How can a small protein hold on to a surface crowded with charge? This site on the UPF0246 protein SAMN02745174_01810, from Fusobacteriaceae, mixes lysines and arginines with acidic and nonpolar groups, and a 77-residue minibinder must make up for the water it strips from them. The structures and effects on binding below are a model's best guesses, not measurements.

Target sequence: MKIIFSPSKGMNKKKINLQLDEKKILFPEKTEKIIKKLQTFSKEEIGNLMKIKGVLLNNTYENILNYSMLESTISIGLYDGVSFSNLELEKYREKEFKYLEKYCRIFSALYGVVTPSTLIKPYRLDMTVKIFEESLYSYWKNSIEKEFYKDEIIINLASGEFSKLLNRKEYKFIDIEFRQIQGENIKNISNEAKKMRGKFLDFLIKNNIDDLNIEKIKLFSQEGYKLNIKLCEDDKYFFTKNI

Starting binder: MDFEKAKAQLSPEMIEVIMSAMARYYADNDPDAVLEALEKVRAAGAAGAFAGEGEEPDDEDLIEDLKLFYTLKKREQ

Structure prediction before any mutation:
């Protein structure tokens, strides 16, 4: 079993009150090729390519130019988006971090796939950015799947942008979806979904979910979300909240 | 994204484009199909159909909206 998770664009180093066994990135040559390609662009070209401007563009461009000199931080402690901020990292101890390291895989357009204790540097890169003749999906296709076993159960907490790095036909996917219901209308509120992906990962950690007890995920009930059997499919679990 | 609102705002031609691309995305496991869908939706100025308040979603959010739209539209069959 693995749990797949999206990276975040927001990155701020967080304090973790436990010494973790730090890991190196899996594909340093592939990461270096991306960085070197990005370094061939002007600041204006980066701005157009990534659709960013102002301070965000300045910071992104500086991180590209100075990549080799940037401080490395464990991935779970650097990603700071809504999903990651809904984990209880300050309360987690050795057991919770061992669970995360064993089961959680975080996708990245720059690194391919990382574990929670993998040392990474601050960056900004989406899978949809065109930097090579081939797409970043094609670029990473044969590398990322080496970290997964054929027919392995995949608890999918990643967005579609990142989950498509895996060929779902090779695995037993369980998509975890969070939606809001207003009357008969089904809605997708992005920040709610991101929050709930973080809370669901926290639930998996706290309940020590594995292949033997995977059915317990149906019992998830937080923030007014609960399993909506009418919307579920064999490989898709919809958790819904009435608003 | 609100499904009924998005469905009402999209042209029949754009719905067909979305449904075709998302079918390849799911059935054929073709991740590049989503890149085509994003490009066509944005080039037609149709991304606003998925943003409730007129704010254009980023690519990650738009992909999530296309996924939900495909799922619900297919169930109307």
């Amino acid at each position: 079993m693995k749990i797949i998770f999206s990276p975040s664009k927001g990155m701020n180093k967080k304090k973790i009150n436990l010494q973790l066994d730090e890991k190196k990135i899996l594909f340093p040559e592939k990461t270096e090729k991306i960085i070197k390609k990005l370094q061939t662009f002007s600041k204006e070209e980066i701005g157009n390519l990534m659709k960013i401007k102002g301070v965000l563009l300045n910071n992104t461009y500086e991180n590209i130019l100075n990549y080799s000199m940037l401080e490395s931080t464990i991935s779970i402690g650097l990603y700071d988006g809504v999903s990651f901020s809904n984990l209880e990292l300050e309360k987690y101890r050795e057991k919770e971090f061992k669970y995360l390291e064993k089961y959680c895989r975080i996708f990245s357009a720059l690194y391919g796939v990382v574990t929670p204790s993998t040392l990474i540097k601050p960056y900004r890169l989406d899978m949809t950015v065109k930097i090579f003749e081939e797409s970043l999906y094609s670029y990473w296709k044969n590398s990322i799947e080496k970290e997964f076993y054929k027919d392995e159960i995949i608890i999918n907490l990643a967005s579609g942008e990142f989950s498509k790095l895996l060929n779902r036909k090779e695995y037993k996917f369980i998509d975890i979806e969070f939606r809001q219901i207003q009357g008969e209308n089904i809605k997708n509120i992005s920040n709610e979904a991101k929050k709930m992906r973080g809370k669901f990962l926290d639930f998996l950690i706290k309940n020590n979910i594995d292949d033997l007890n995977i059915e317990k995920i149906k019992l998830f009930s937080q923030e007014g979300y609960k399993l909506n059997i009418k919307l579920c499919e064999d490989d898709k679990y919809f958790f819904t909240k009435n608003i | 994204m609100d499904f009924e609102k998005a469905k009402a705002q999209l042209s029949p031609e754009m719905i067909e484009v979305i449904m075709s691309a998302m079918a390849r995305y799911y059935a054929d496991n073709d991740p590049d199909a989503v890149l085509e869908a994003l490009e066509k939706v944005r080039a037609a100025g149709a991304a606003g159909a998925f943003a409730g308040e007129g704010e254009e979603p980023d690519d990650e959010d738009l992909i999530e909206d296309l996924k939900l739209f495909y799922t619900l539209k297919k169930r109307e069959q």

Each mutant of the binder is compared with the parent sequence, the best design so far.

## Mutant 1

Binder D32, in helix 3, hydrogen-bonds to target S135. What does D32T do?

Prediction: It ranks about level with the parent sequence, which stays. Threonine finds no lasting contact, so the bond appears dispensable.

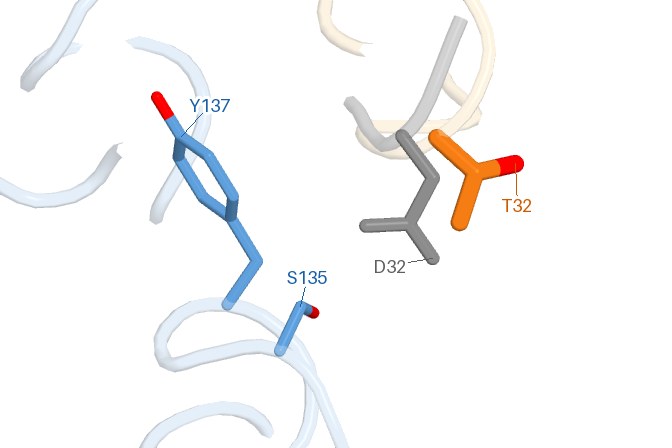
D32T, with the old side chain gray, the new one orange, and target S135 and Y137 blue. The close-ups each come from a single predicted structure, whose polar contacts are dashed; the text goes by what most predictions agree on, which may be fewer bonds.

## Mutant 2

L35, in binder helix 3, rests against target T128 and Y137. How does L35K fare?

Prediction: It scores far below the parent sequence and is dropped. The binder cannot be placed reliably, perhaps because burying a charge in place of leucine is costly.

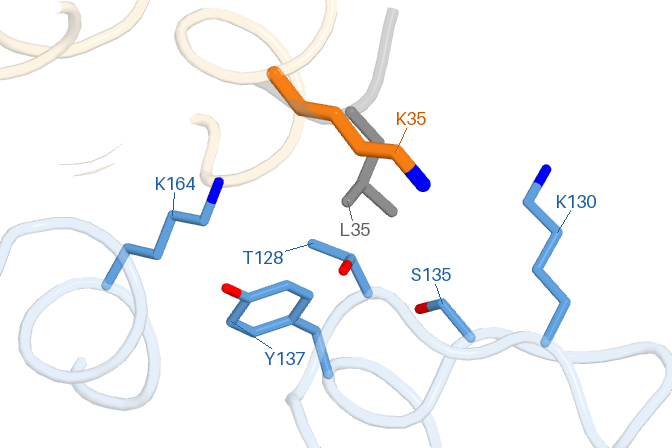
L35K near target T128, K130 and Y137.

## Mutant 3

F3, in binder helix 1, only grazes target I186. Does adding a hydroxyl through F3Y matter?

Prediction: F3Y is expected to help and joins the parent sequence. Y3 forms a backbone-to-backbone hydrogen bond with target I186. The hydroxyl takes no part in that bond, so it may act by shifting the chain.

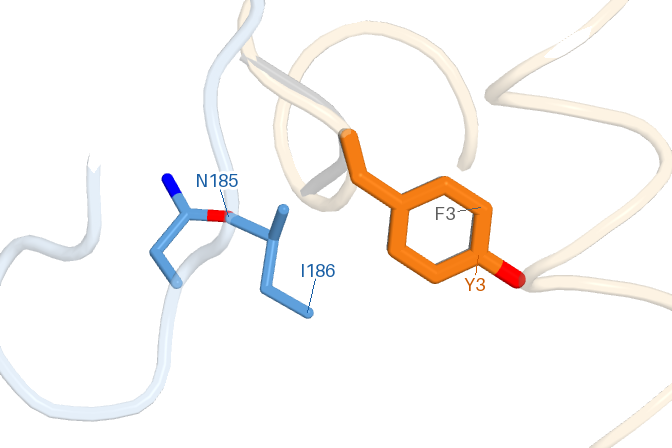
F3Y beside target N185 and I186.

## Mutant 4

Binder E64, in helix 5, touches target S159, hydrogen-bonds to the G160 backbone and forms a salt bridge with R197, but lies near the target's acidic E177. What follows from neutralizing it with E64Q?

Prediction: The mutant ranks far lower and is discarded. Its pose is uncertain, but pairing with target R197 probably outweighs any repulsion.

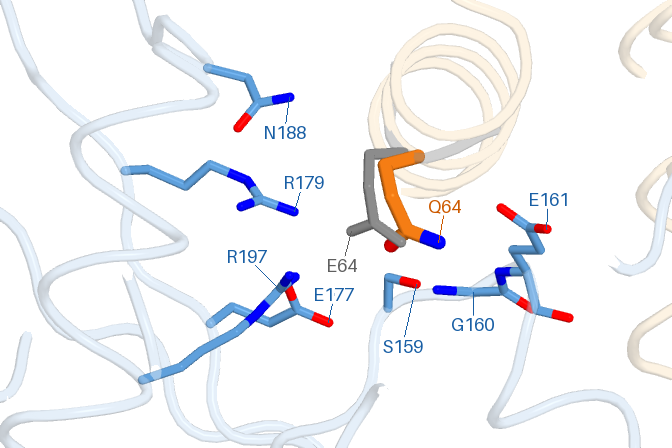
E64Q overlaid on the parent pose, with target G160, E177 and R197.

## Mutant 5

Y25, in binder helix 2, lies against target K164. What is the effect of Y25K?

Prediction: It is expected to hurt badly, so tyrosine stays. No dependable pose emerges. Lysine likely sacrifices ring packing while bringing two positive charges together.

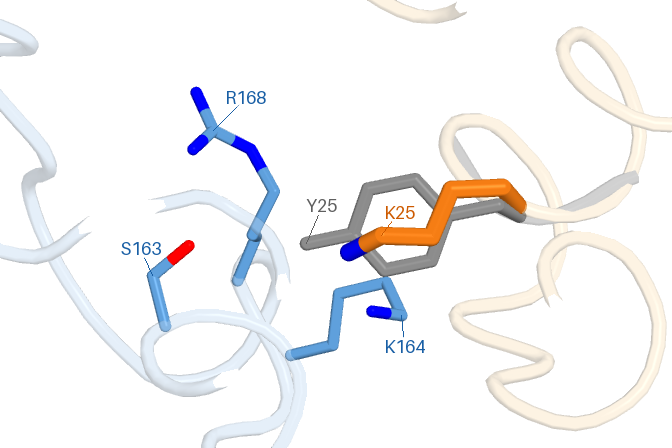
Y25K overlaid on the parent pose, with target K164 and R168.

## Mutant 6

D32G removes the helix 3 side chain that bonds to target S135. Where does it rank?

Prediction: The ranking hardly moves, and the parent sequence stands. G32 has no steady partner. Binder V34, L38 and L68 gain packing, while P31 and D59 lose contacts with target K164 and K51, respectively. These shifts may cancel.

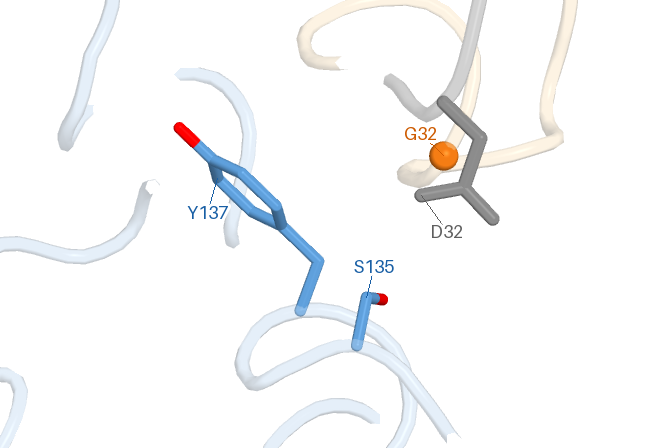
D32G beside target S135 and Y137.

## Mutant 7

Near the binder's N-terminus, D2 touches target N185 and K187, and E4 touches target N185. D28, in helix 2, brushes target K169. How does D2Q+E4H+D28L compare?

Prediction: It ranks lower and is not kept. Q2 retains only target K187, H4 grazes target E184 and N185, L28 has no stable contact, and binder Y3 loses its backbone bond. That loss, or removing three acids near a basic surface, could be responsible.

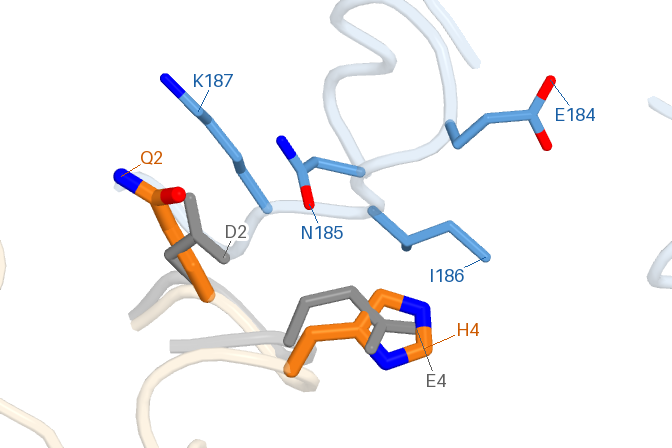
D2Q+E4H with target E184, N185, I186 and K187.

## Mutant 8

Binder M1 pairs its backbone with target N188. In helix 5, E64 bridges to target R197, and L68 lies against target R179, I186 and N188. What does M1T+E64D+L68F do?

Prediction: It scores above the parent sequence and replaces it. T1 keeps the backbone bond, D64 keeps the salt bridge without crowding target E177, and F68 also reaches target K187, which binder D2 releases. Binder L38 gains contact with target T128. Less repulsion and broader packing are both plausible, but no mutation is tested alone.

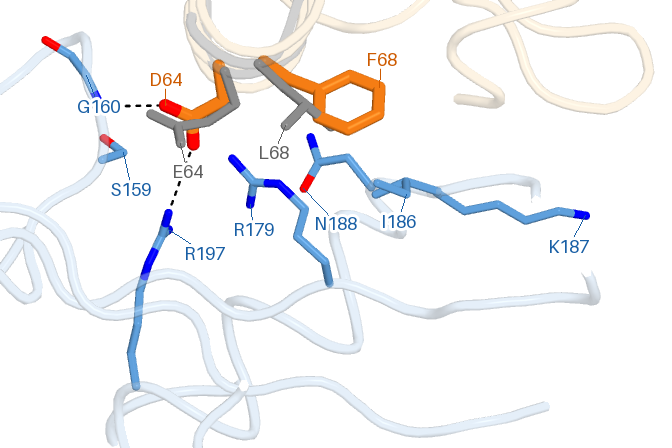
E64D+L68F with target R179, I186, K187 and R197.

## Mutant 9

P31, in binder helix 3, nestles against target Y137 and K164. What happens with P31Y?

Prediction: The design ranks far lower, and proline is retained. Y31 touches target Y137 and S138 but leaves K164, suggesting that the larger ring cannot sit where proline does.

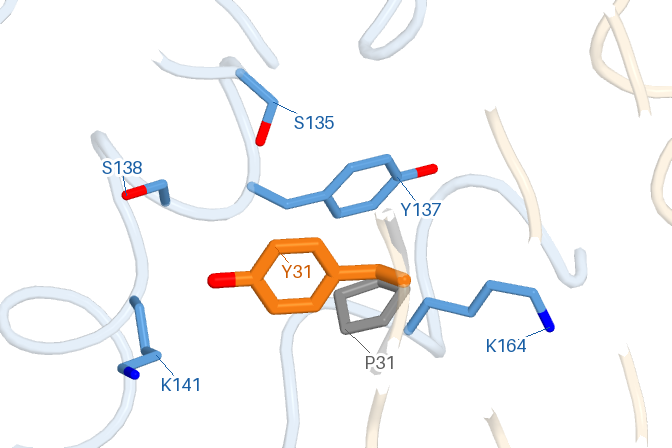
P31Y among target Y137, S138 and K164.

## Mutant 10

One turn along, binder V34 also contacts target K164. How does V34Q perform?

Prediction: V34Q is expected to hurt greatly and is set aside. The binder has no convincing placement. A longer, polar side chain may fit poorly against the hydrocarbon stem of that lysine.

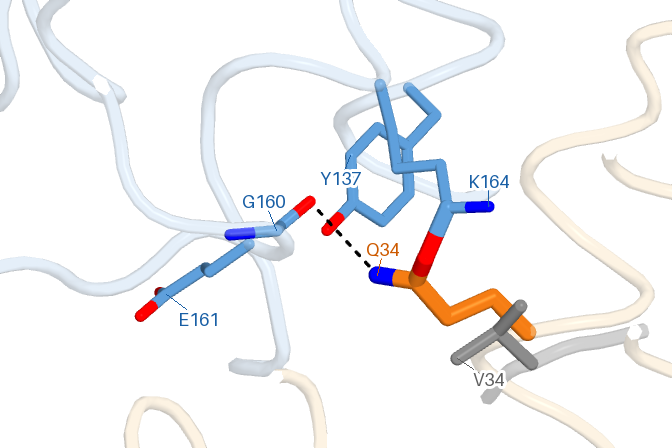
V34Q near target Y137, E161 and K164.

## Mutant 11

Binder K67, in helix 5, forms salt bridges with target D175 and E177. What comes of reversing its charge with K67D?

Prediction: It ranks higher and becomes the parent sequence. D67 pairs with target K236 despite sitting near E177, and binder P31 loses contact with target K164. An acid may suit this largely basic site, though the contacts alone do not explain the gain.

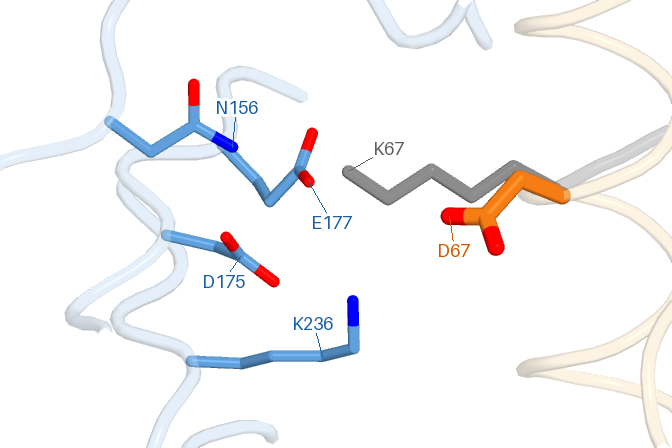
K67D with target D175, E177 and K236.

## Mutant 12

Binder D32 bonds to target S135. In helix 5, E60 engages target S159, E161 and K194, while F68 covers target R179 and I186 through N188. Where does D32F+E60S+F68Y land?

Prediction: It scores far below the parent sequence and is rejected, with no trustworthy pose. Earlier tolerance at position 32 points toward the lost acid or the added ring hydroxyl, but bulky F32 cannot be excluded.

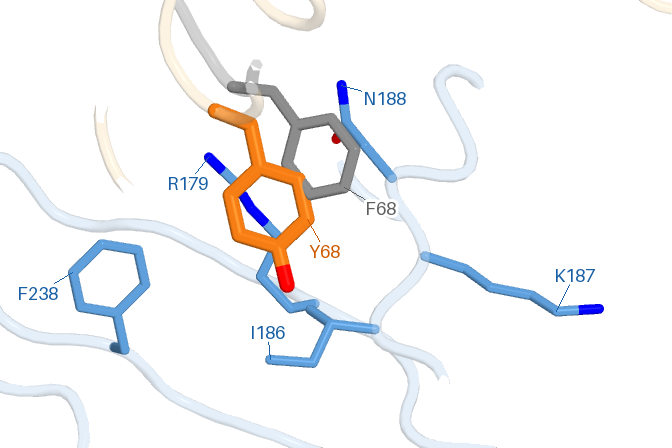
F68Y overlaid on the parent pose, with target R179, I186 and F238.

## Mutant 13

Y26, in binder helix 2, leans on target R168 and hydrogen-bonds to target K236. What does Y26E change?

Prediction: It is expected to make little difference, and Y26 stays. E26 merely brushes target K169. Binder Y25 loses target R168 while binder P31 regains target K164. The contacts of Y26 seem nonessential.

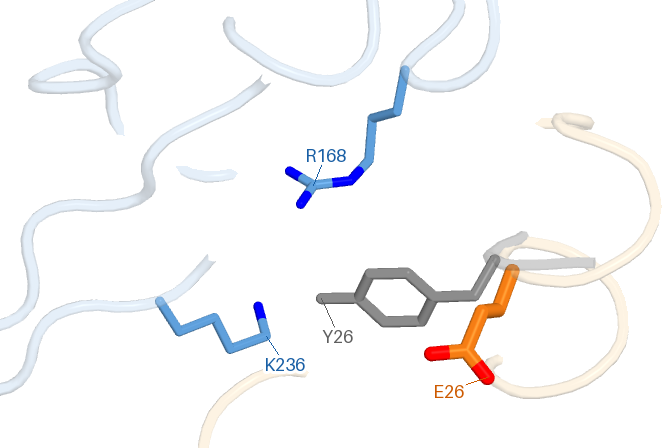
Y26E beside target R168 and K236.

## Mutant 14

Binder Y26 contacts target R168 and K236, R42 in helix 3 sits near like-charged target K51, and D61 in helix 5 bonds to target S190 and K194. How does Y26N+R42G+D61N fare?

Prediction: It ranks far lower and is dropped. The pose is unresolved. Losing the D61 salt bridge or loosening helix 3 with glycine could each contribute.

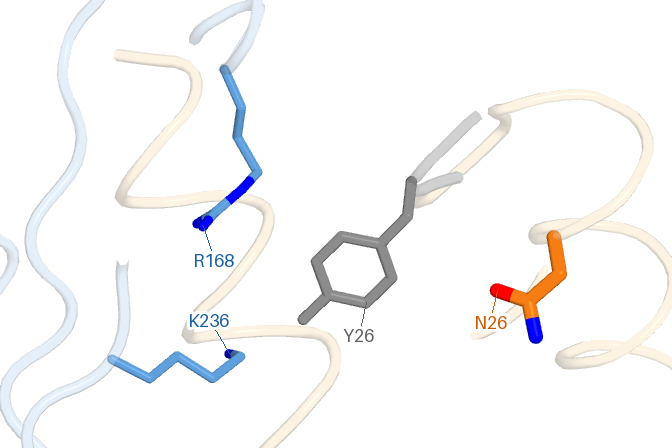
Y26N overlaid on the parent pose, with target R168 and K236.

## Mutant 15

Binder Y25 rests on target K164 and R168. In helix 5, D59 bonds to target K51 and T128, and I63 covers target G160, E161 and K164. What is expected of Y25A+D59R+I63V?

Prediction: The combination is expected to hurt severely and is not kept. No reliable complex forms in the model. Two smaller side chains may leave gaps, and arginine may repel target K51, but these causes cannot be separated.

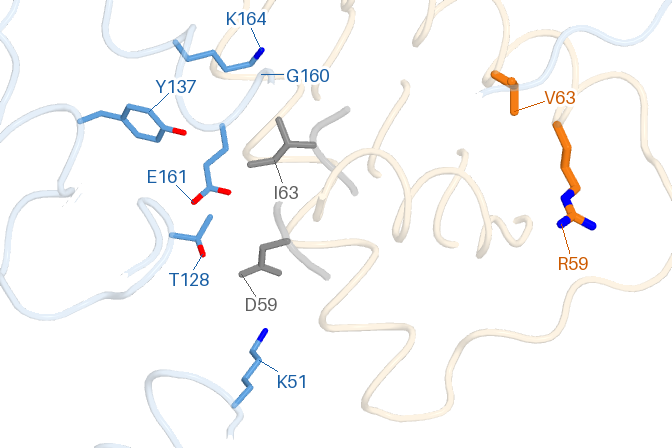
D59R+I63V overlaid on the parent pose, with target K51, T128, E161 and K164.

## Mutant 16

Binder T1 pairs its backbone with target N188, G48 in helix 4 has no steady contact, and E60 engages target S159, E161 and K194. How does T1M+G48P+E60D compare?

Prediction: It scores alongside the parent sequence, which remains. M1 keeps the backbone bond and P48 stays unengaged. D60 still bonds to target S159 but loses K194, and binder D59, F68 and L72 also shed contacts. Why these losses cost so little is unclear.

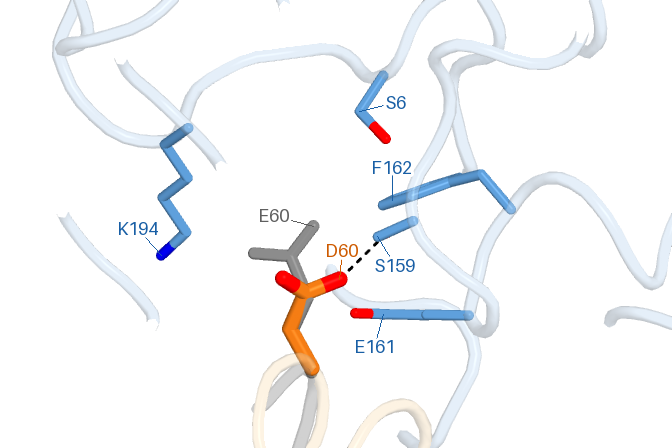
E60D with target S159, E161 and K194.

## Mutant 17

Binder T1 bonds to target N188, Y26 contacts target R168 and K236, and D59 engages target K51 and T128. What does T1M+Y26E+D59Y do?

Prediction: It ranks about the same and is not adopted. M1 keeps its bond, E26 grazes target K169, and Y59 still lies against target T128. Binder Y25 and L38 lose packing, and E60 loses its hydrogen bond. The D59 salt bridge appears optional, at least in this combination.

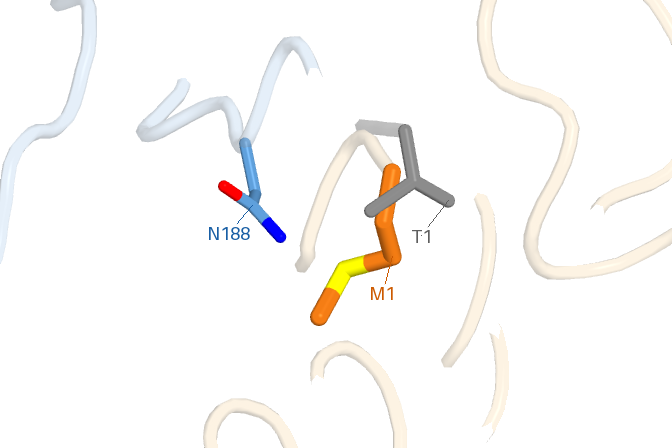
T1M beside target N188.

## What the target wants

The best design carries M1T+F3Y+E64D+K67D+L68F and ranks far above the start, with a confidently modelled interface.

Final binder: TDYEKAKAQLSPEMIEVIMSAMARYYADNDPDAVLEALEKVRAAGAAGAFAGEGEEPDDEDLIDDLDFFYTLKKREQ

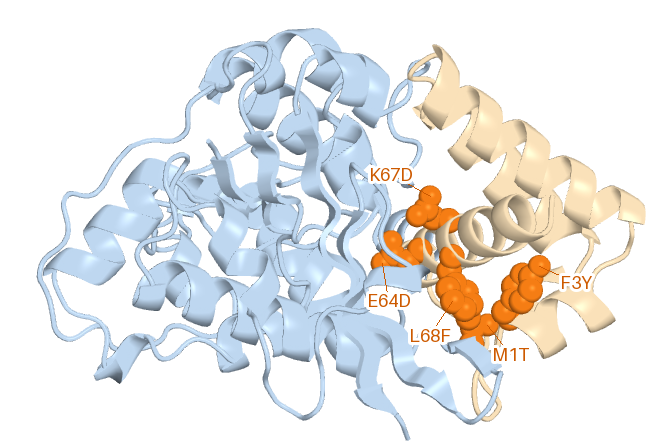
The final complex, with the target pale blue, the binder pale orange, and side chains that differ from the start as orange spheres.

The predictions favor an acidic binder helix 5, with a carboxylate at 64 for target R197 and aspartate at 67 for target K236. Acids at 60 and 61, isoleucine at 63 and phenylalanine at 68 complete that face, although their evidence comes only from combined mutations.

In binder helices 2 and 3, they favor uncharged packing: Y25 and V34 against target K164, compact P31 against target Y137, and L35 across target T128 and Y137. At the N-terminus, they favor tyrosine at 3 and backbone bonds to target I186 and N188.

Binder positions 26 and 32 tolerate the single mutations tried. The changes to avoid, according to the predictions, are neutralizing 64, placing lysine at 25 or 35, adding a large ring at 31, and putting a longer polar side chain at 34.